# A helical minibinder against an avidin family protein

The site on this avidin family protein from Roseobacteraceae posed a problem of mixed chemistry. Its strands offered hydrophobic side chains, while the adjoining loops presented acids, small polar groups and exposed backbone. A binder had to cover the greasy surface without depriving nearby polar atoms of partners. All structures and binding effects described here were computed, not measured.

Target sequence: MRNLILAVALAATPAISETFEETAKGLGTSANEAMPISDSHVVLKTAGSYEMFEVSDGHPLKGASGPCFGSVEVMGADVSGGGVCVFDTATGDKAVMQWHAGGMGEDGALTGEWTVSGGTGKWTGASGGGTFSSLTDASTGKFVNTIEGAITIE

Starting binder sequence: MKELSKEDKKIFKQAIEVLKEYRKLKKEFGDDEELREYAHKIFKELRKRMSKEGAKVLNILELAIP

The predicted pose of the binder on its target:
Amino acid sequence: MRNLILAVALAATPAISETFEETAKGLGTSANEAMPISDSHVVLKTAGSYEMFEVSDGHPLKGASGPCFGSVEVMGADVSGGGVCVFDTATGDKAVMQWHAGGMGEDGALTGEWTVSGGTGKWTGASGGGTFSSLTDASTGKFVNTIEGAITIE
Amino acid sequence: MKELSKEDKKIFKQAIEVLKEYRKLKKEFGDDEELREYAHKIFKELRKRMSKEGAKVLNILELAIP
Repeated sequence: MRNLILAVALAATPAISETFEETAKGLGTSANEAMPISDSHVVLKTAGSYEMFEVSDGHPLKGASGPCFGSVEVMGADVSGGGVCVFDTATGDKAVMQWHAGGMGEDGALTGEWTVSGGTGKWTGASGGGTFSSLTDASTGKFVNTIEGAITIE
Repeated sequence: MKELSKEDKKIFKQAIEVLKEYRKLKKEFGDDEELREYAHKIFKELRKRMSKEGAKVLNILELAIP
């Protein structure tokens, strides 16, 4: 009986992945809208546009841009929120990130955590996450976001 | 849960009134650089009257003024 079982080794095609741990700076402009609720409660409808990432050449975010949007609640001294960023990357792929805010830095920055949701092409199986600190110049709406953590690209 | 001081709560309320007025004027007259600058100026004055902790909260509220 000549049953050749093609070795499942063909299914073991190596996935090439690379992890990037460089701290990134994201620069852009915000245009948020307040929804005042009460004397101690405001919801911010957040909108921001990343215009540039300060990272090394070859970093997956080099040359990326795109919107981040979501909401932030301010209840007394408590700040919380979350949303999504959708980036167009230099390769033409989409990258999608989630963010959650829950803190403030000593400099008044909004702080929180982010995760990679995925995207297209090289970003389809991407993973990663870390922390962020978002500092906006209120008079211009220009932000500088410090993004720490790791991104793994397939 | 972190509580604002009595004085900070009073200033926070004033900041909310500024946001309500800004939103109303923006809706009626559109987004205007002079309106944004005036609102930011008021927030700057309000932060001077707040505690350090309260001023951080005002920074987050001010994000609603582009």

The binder was a three-helix protein of 66 residues. Its first helix ran along target Ala34, Pro36, Asp39, Ser40 and Val42. Its third covered target Val74, Met104 and Leu110 and reached Asn32, while His40 of the second hydrogen-bonded to the backbone of target Ala138. Each candidate was made from, and compared with, the working design, the best one up to that point.

## K2L/V57A

The K2L/V57A candidate ranked lower than the starting design. Binder Lys2, in the N-terminal loop, had only grazed target Ala77, whereas Val57 in the third helix had rested against target Met104. The mutant could not be placed reliably on the target. Shortening the valine may have removed useful hydrophobic contact, but the mutations were not tested separately. Neither was kept.

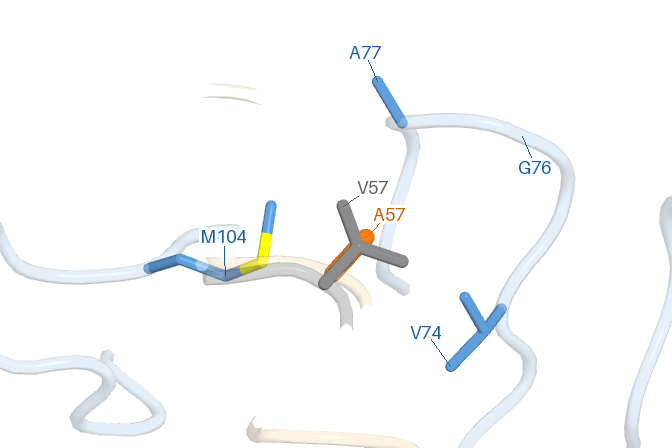
V57A near target Val74, Gly76, Ala77 and Met104, with the old side chain gray, the new one orange and target residues blue. Only one of the repeated predictions is pictured each time, with dashes for its possible hydrogen bonds; some don't hold up in repeat predictions, and the text doesn't count them.

## K20I

K20I left the ranking essentially unchanged. In the binder's first helix, isoleucine lay against target Pro36 just as lysine had, suggesting that either hydrocarbon chain could serve. Binder Glu17 no longer approached the like charge of target Asp39, but binder Leu19 lost touch with target Val42. Lysine stayed.

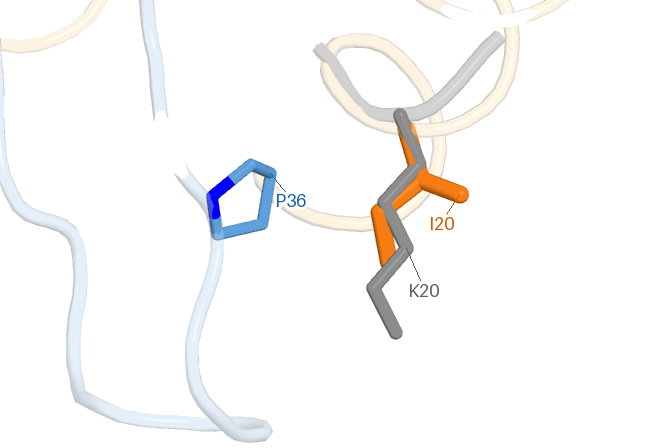
K20I beside target Pro36.

## M1I

The predicted effect of M1I was neutral. The binder's first residue exchanged contact with target Asp78 for contact with Met75. Binder Lys56 gained a salt bridge to target Glu106, while binder Ile16 lost its contact with target Asp39. These shifts brought no net advantage, and methionine remained.

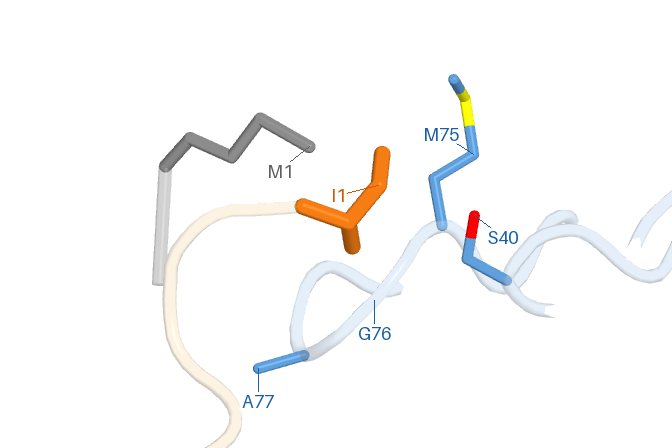
M1I near target Ser40, Met75, Gly76 and Ala77, with the old binder laid onto the new pose.

## A64L

A64L was predicted to diminish binding sharply. Binder Ala64, in the third helix, had fitted against target Glu33 and Ala34; with leucine there, the modelled complex had no dependable arrangement. The likely reason was crowding, since a methyl group can sit close to a strand where a longer, branched chain cannot. The mutation was discarded.

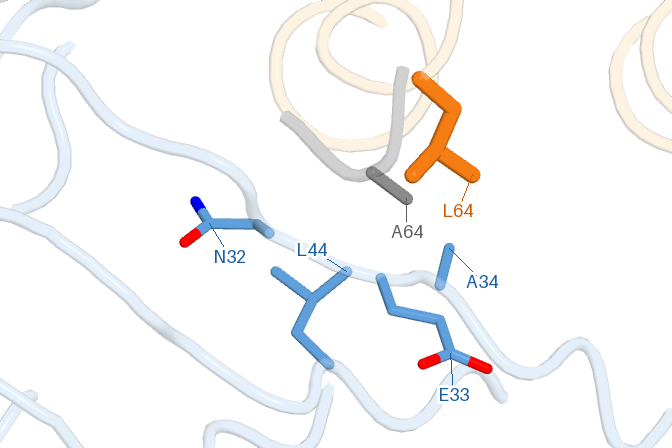
A64L near target Asn32, Glu33, Ala34 and Leu44.

## F12Q

With F12Q, the candidate ranked far higher. Binder Phe12, in the first helix, had contacted target Asp39, Ser40 and Val74. Glutamine kept the Ser40 contact and reached target Gly76, hydrogen-bonding to its backbone. Elsewhere, binder Lys52 formed a salt bridge with target Glu106.

An amide probably suited this spot between polar loops because it could satisfy exposed backbone, which a phenyl ring could only cover. This candidate became the working design.

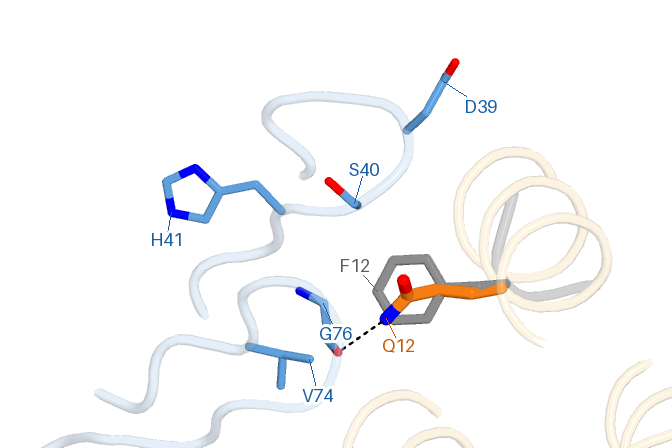
F12Q among target Asp39, Ser40, His41, Val74 and Gly76.

## P66Q

The predicted effect of P66Q was positive. Proline at the binder's C-terminus had made only glancing contact with target Ala138. Glutamine instead hydrogen-bonded to target Ser30 and the backbone of Ala31, although binder Leu19 lost contact with target Ala34. A flexible side chain able to donate and accept hydrogen bonds plausibly made better use of this polar edge. P66Q joined F12Q in the working design.

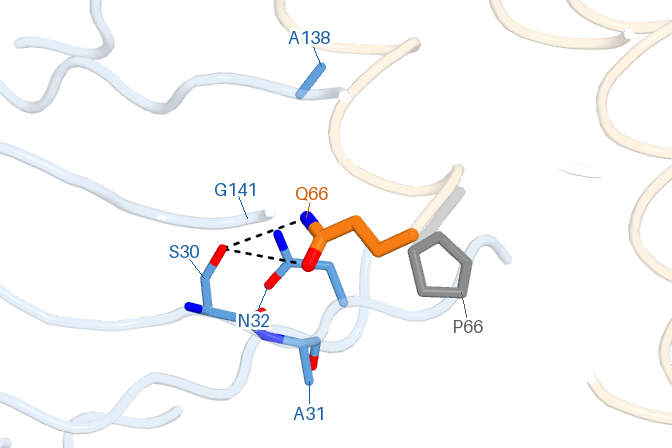
P66Q near target Ser30, Ala31, Asn32, Ala138 and Gly141.

## L61I

L61I ranked about level with the working design. Both isomers, projecting from the binder's third helix, touched target Val42 and Val74, so this hydrophobic patch seemed to accept either shape. Binder Leu19 and Arg23 gained contacts around target Ala34 and Pro36, but the Arg23 salt bridge to target Glu33 and the binder Gln66 bond to target Ala31 disappeared. Leucine was retained.

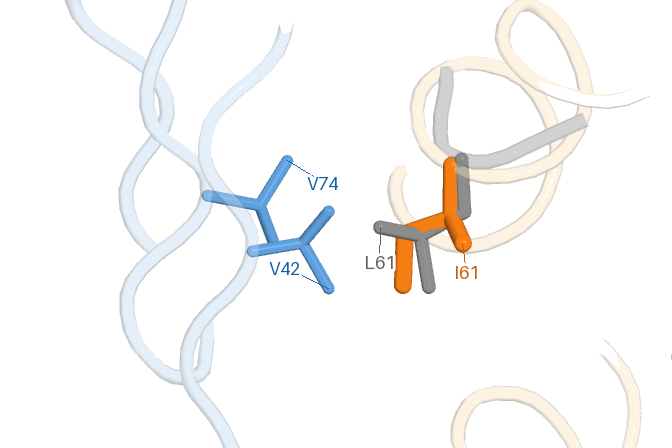
L61I against target Val42 and Val74.

## R23L/A64G

Together, R23L/A64G were predicted to boost binding. Binder Arg23, in the first helix, had formed a salt bridge with target Glu33 and a hydrogen bond to the Ala34 backbone. Leucine replaced these with nonpolar contacts to Ala34 and Pro36. In the third helix, Ala64 had leaned on target Ala34, whereas glycine only brushed Ala34 and Leu44. Binder Leu19 also gained contact with target Ala34 and Pro36, and binder Leu63 with target Ala138.

Removing the methyl group may have let the leucines settle closer, consistent with the crowding inferred for A64L, but neither mutation could be credited alone. Both entered the working design.

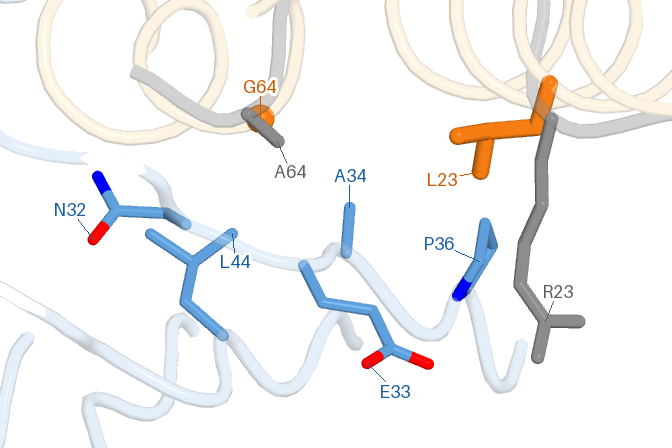
R23L/A64G around target Asn32, Glu33, Ala34, Pro36 and Leu44.

## L4M

L4M made no appreciable difference to the ranking. In the binder's N-terminal loop, methionine covered target Gly76 and Ala77 as leucine had. These small residues apparently accommodated a branched or unbranched nonpolar chain equally well. The mutation was not adopted.

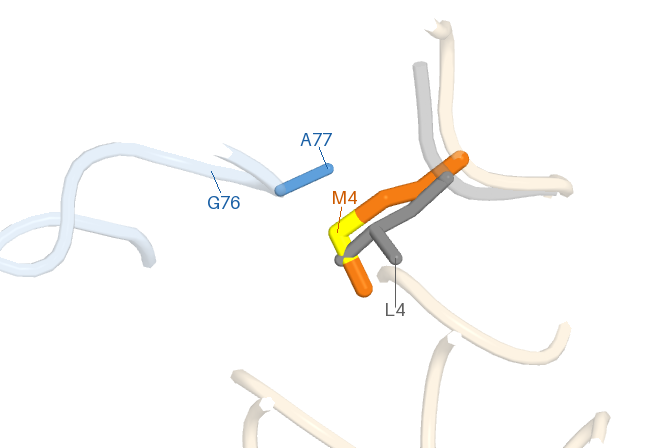
L4M beside target Gly76 and Ala77.

## D31Y/Y38A

For D31Y/Y38A, the predicted effect was negligible. Neither binder position, 31 in a loop or 38 in the second helix, engaged the target consistently before or after mutation. Binder Arg36 gained a hydrogen bond to the backbone of target Ser139, and binder Gln66 lost a contact with target Asn32. The working design stood.

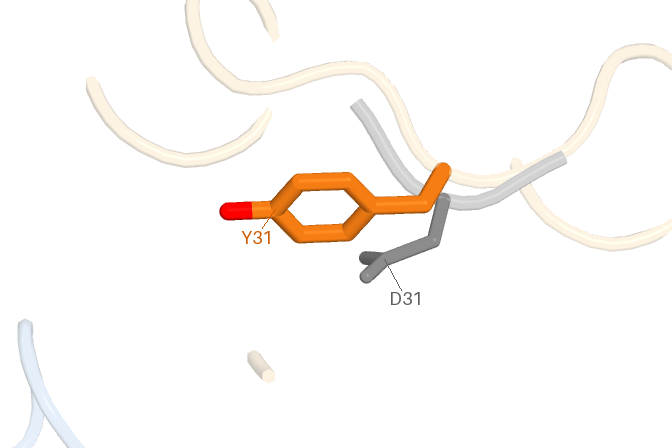
D31Y, with no target residue close enough to be drawn.

## I60V

The I60V candidate ranked much the same as the working design. Binder Ile60, in the third helix, had spanned target Val74, Val79, Met104 and Leu110. The shorter valine kept all but Leu110, and binder Leu63 lost contact with target Ala138. The remaining hydrophobic contact was apparently sufficient, but isoleucine stayed.

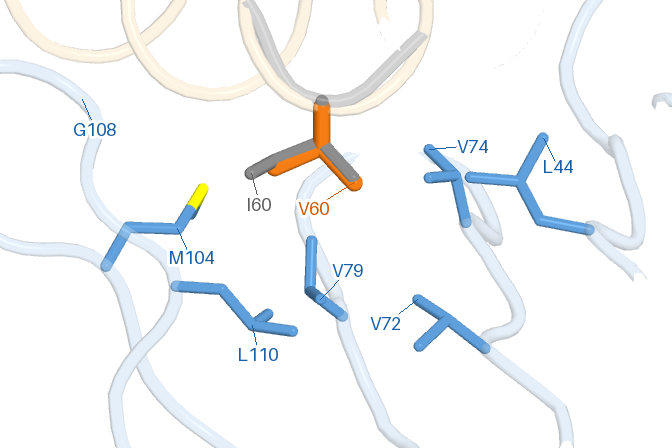
I60V amid target residues including Val74, Val79, Met104 and Leu110.

## E37K/K41E

E37K/K41E was predicted to leave binding about where it was. The mutations swapped opposite charges one turn apart in the binder's second helix. Neither position had a lasting partner on the target in either form, which probably explained the indifference. The swap was not kept.

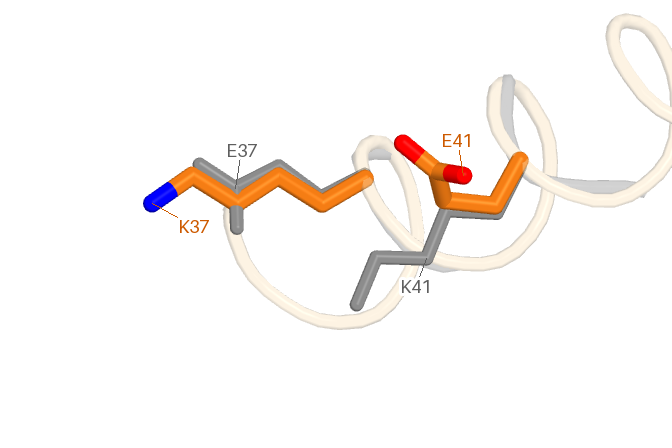
E37K/K41E, with no target residue near enough to show.

## E37K

On its own, E37K also had a neutral predicted effect. Unlike the swap, it made the binder more positive overall, yet lysine, like glutamate, found no regular contact with the target. Added positive charge here seemed to gain nothing from the target's acidic loops, and glutamate remained.

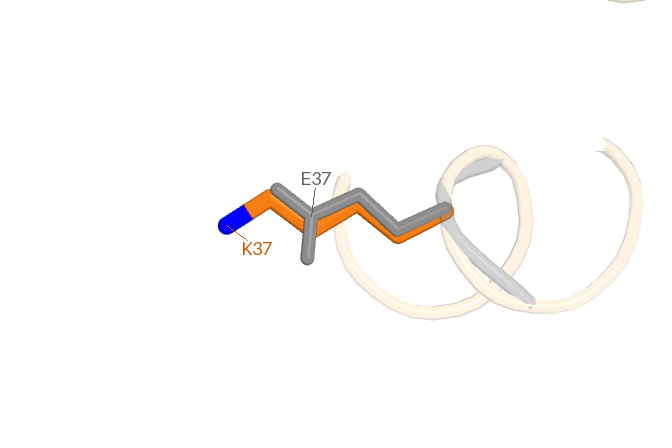
E37K, with no target residue within drawing range.

## S51T

The ranking held steady with S51T. This binder loop position made no persistent target contact as either serine or threonine. Binder His40 lost its hydrogen bond to the backbone of target Ala138 without an evident penalty, suggesting that the bond was not decisive. Serine was retained.

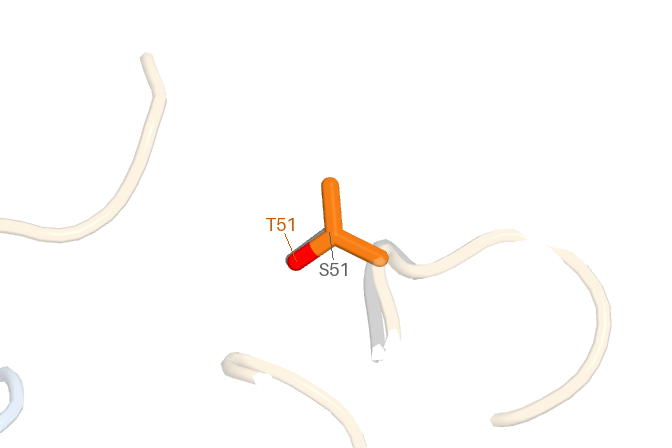
S51T, with no target residue close enough to appear.

## Y38A

Y38A alone ranked neither higher nor lower to any meaningful degree. Removing the aromatic ring from the binder's second helix cost no target contact, in agreement with D31Y/Y38A. Tyr38 appeared dispensable for recognition, but the working design kept it.

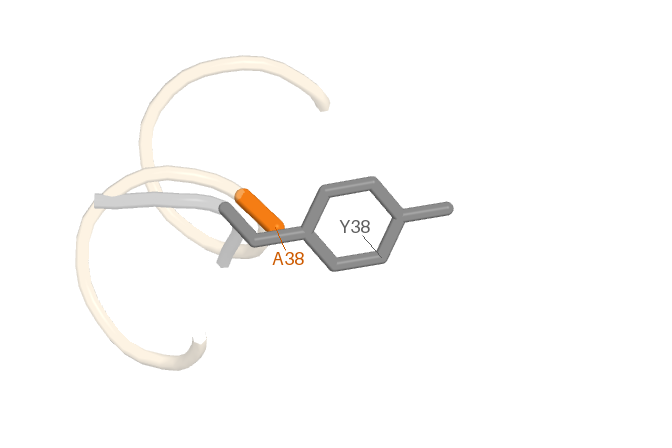
Y38A, with no target residue nearby to draw.

## K56R/L63G

The predicted effect of K56R/L63G, both in the binder's third helix, was negative. Lys56 had lain along target Met104, Gly105 and Glu106; arginine touched Glu106 and Gly108 instead. Leu63 had covered target Thr136 and Ala138 and made a backbone hydrogen bond to target Asn32, whereas glycine merely skimmed Asn32. Binder Gln12 also lost contact with target Ser40, and binder Asn59 with target Gly108.

Glycine could have left a gap and loosened the helix, although the arginine may have shared responsibility. Both mutations were dropped.

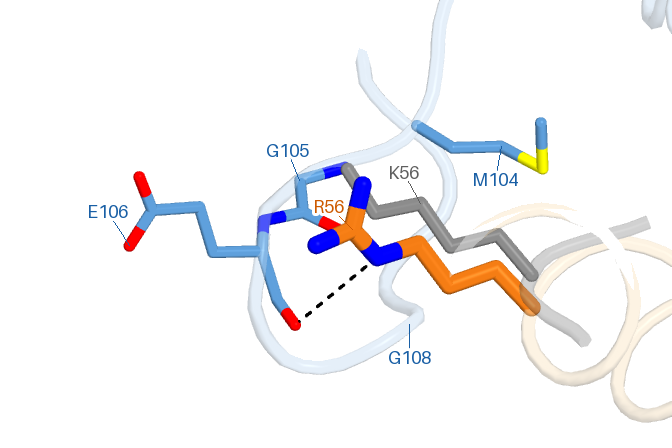
K56R near target Met104, Gly105, Glu106 and Gly108.

## K20S

K20S was predicted neither to boost nor to diminish binding appreciably. The short serine in the binder's first helix scarcely reached target Pro36, which lysine had contacted. Taken with K20I, this suggested that position 20 contributed little, perhaps because binder Leu19 and Leu23 now also covered the proline. Lysine again stayed.

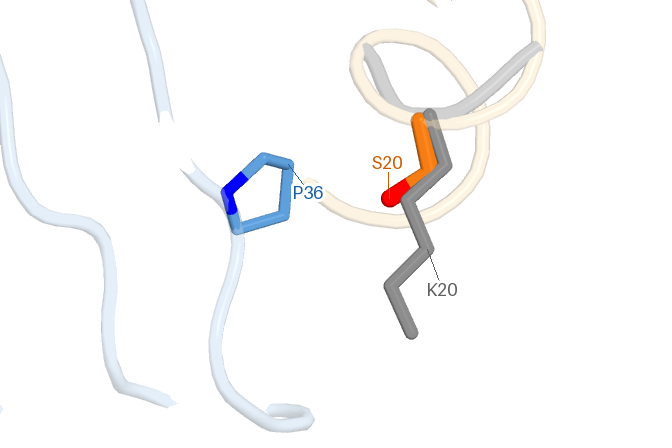
K20S next to target Pro36.

## L4M/I60V

The combination L4M/I60V ranked on a par with the working design. Binder Met4 preserved leucine's contacts with target Gly76 and Ala77. Binder Val60 again retained target Val74, Val79 and Met104 while giving up Leu110, and binder Asn59 lost contact with target Gly108. Mutations that were neutral separately remained so together, and neither was carried forward.

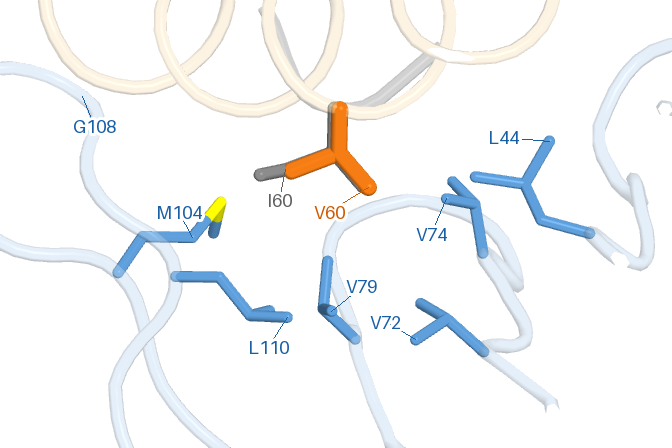
I60V near target residues including Val74, Val79, Met104 and Leu110.

## The resulting design

The best design carried F12Q/R23L/A64G/P66Q. It ranked far higher than the starting binder, and its interface was predicted with confidence.

Final binder sequence: MKELSKEDKKIQKQAIEVLKEYLKLKKEFGDDEELREYAHKIFKELRKRMSKEGAKVLNILELGIQ

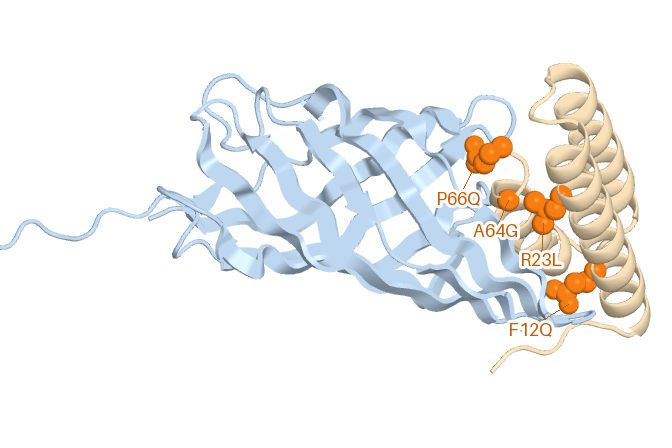
The whole final complex, with the target pale blue, the binder pale orange and side chains that differ from the start as orange spheres.

## What this target wanted from a binder

The predictions favored hydrophobic side chains over the strands. Binder Ile16, Leu19 and Leu23 covered the stretch containing target Ala34, Pro36 and Val42. Binder Val57, Ile60 and Leu61 shared the patch around target Val74, Val79 and Met104, while Leu63 covered target Thr136 and Ala138. Similar nonpolar residues were tolerated at binder positions 4, 60 and 61.

At the margins, the predictions favored polar partners. Binder Gln12, bonded to the backbone of target Gly76, gave the clearest gain. Gln66 also helped, although in the final model it rested against target Asn32 without its earlier hydrogen bonds. Binder Lys13 paired with target Asp39, and His40 with the backbone of target Ala138.

Binder position 64 called for a very small residue, with glycine favored in combination with Leu23. The changes to avoid were bulk at 64 and, less certainly because each came with another mutation, truncation of Val57 or Leu63. The substitutions tried at position 20 and away from the interface offered no predicted benefit.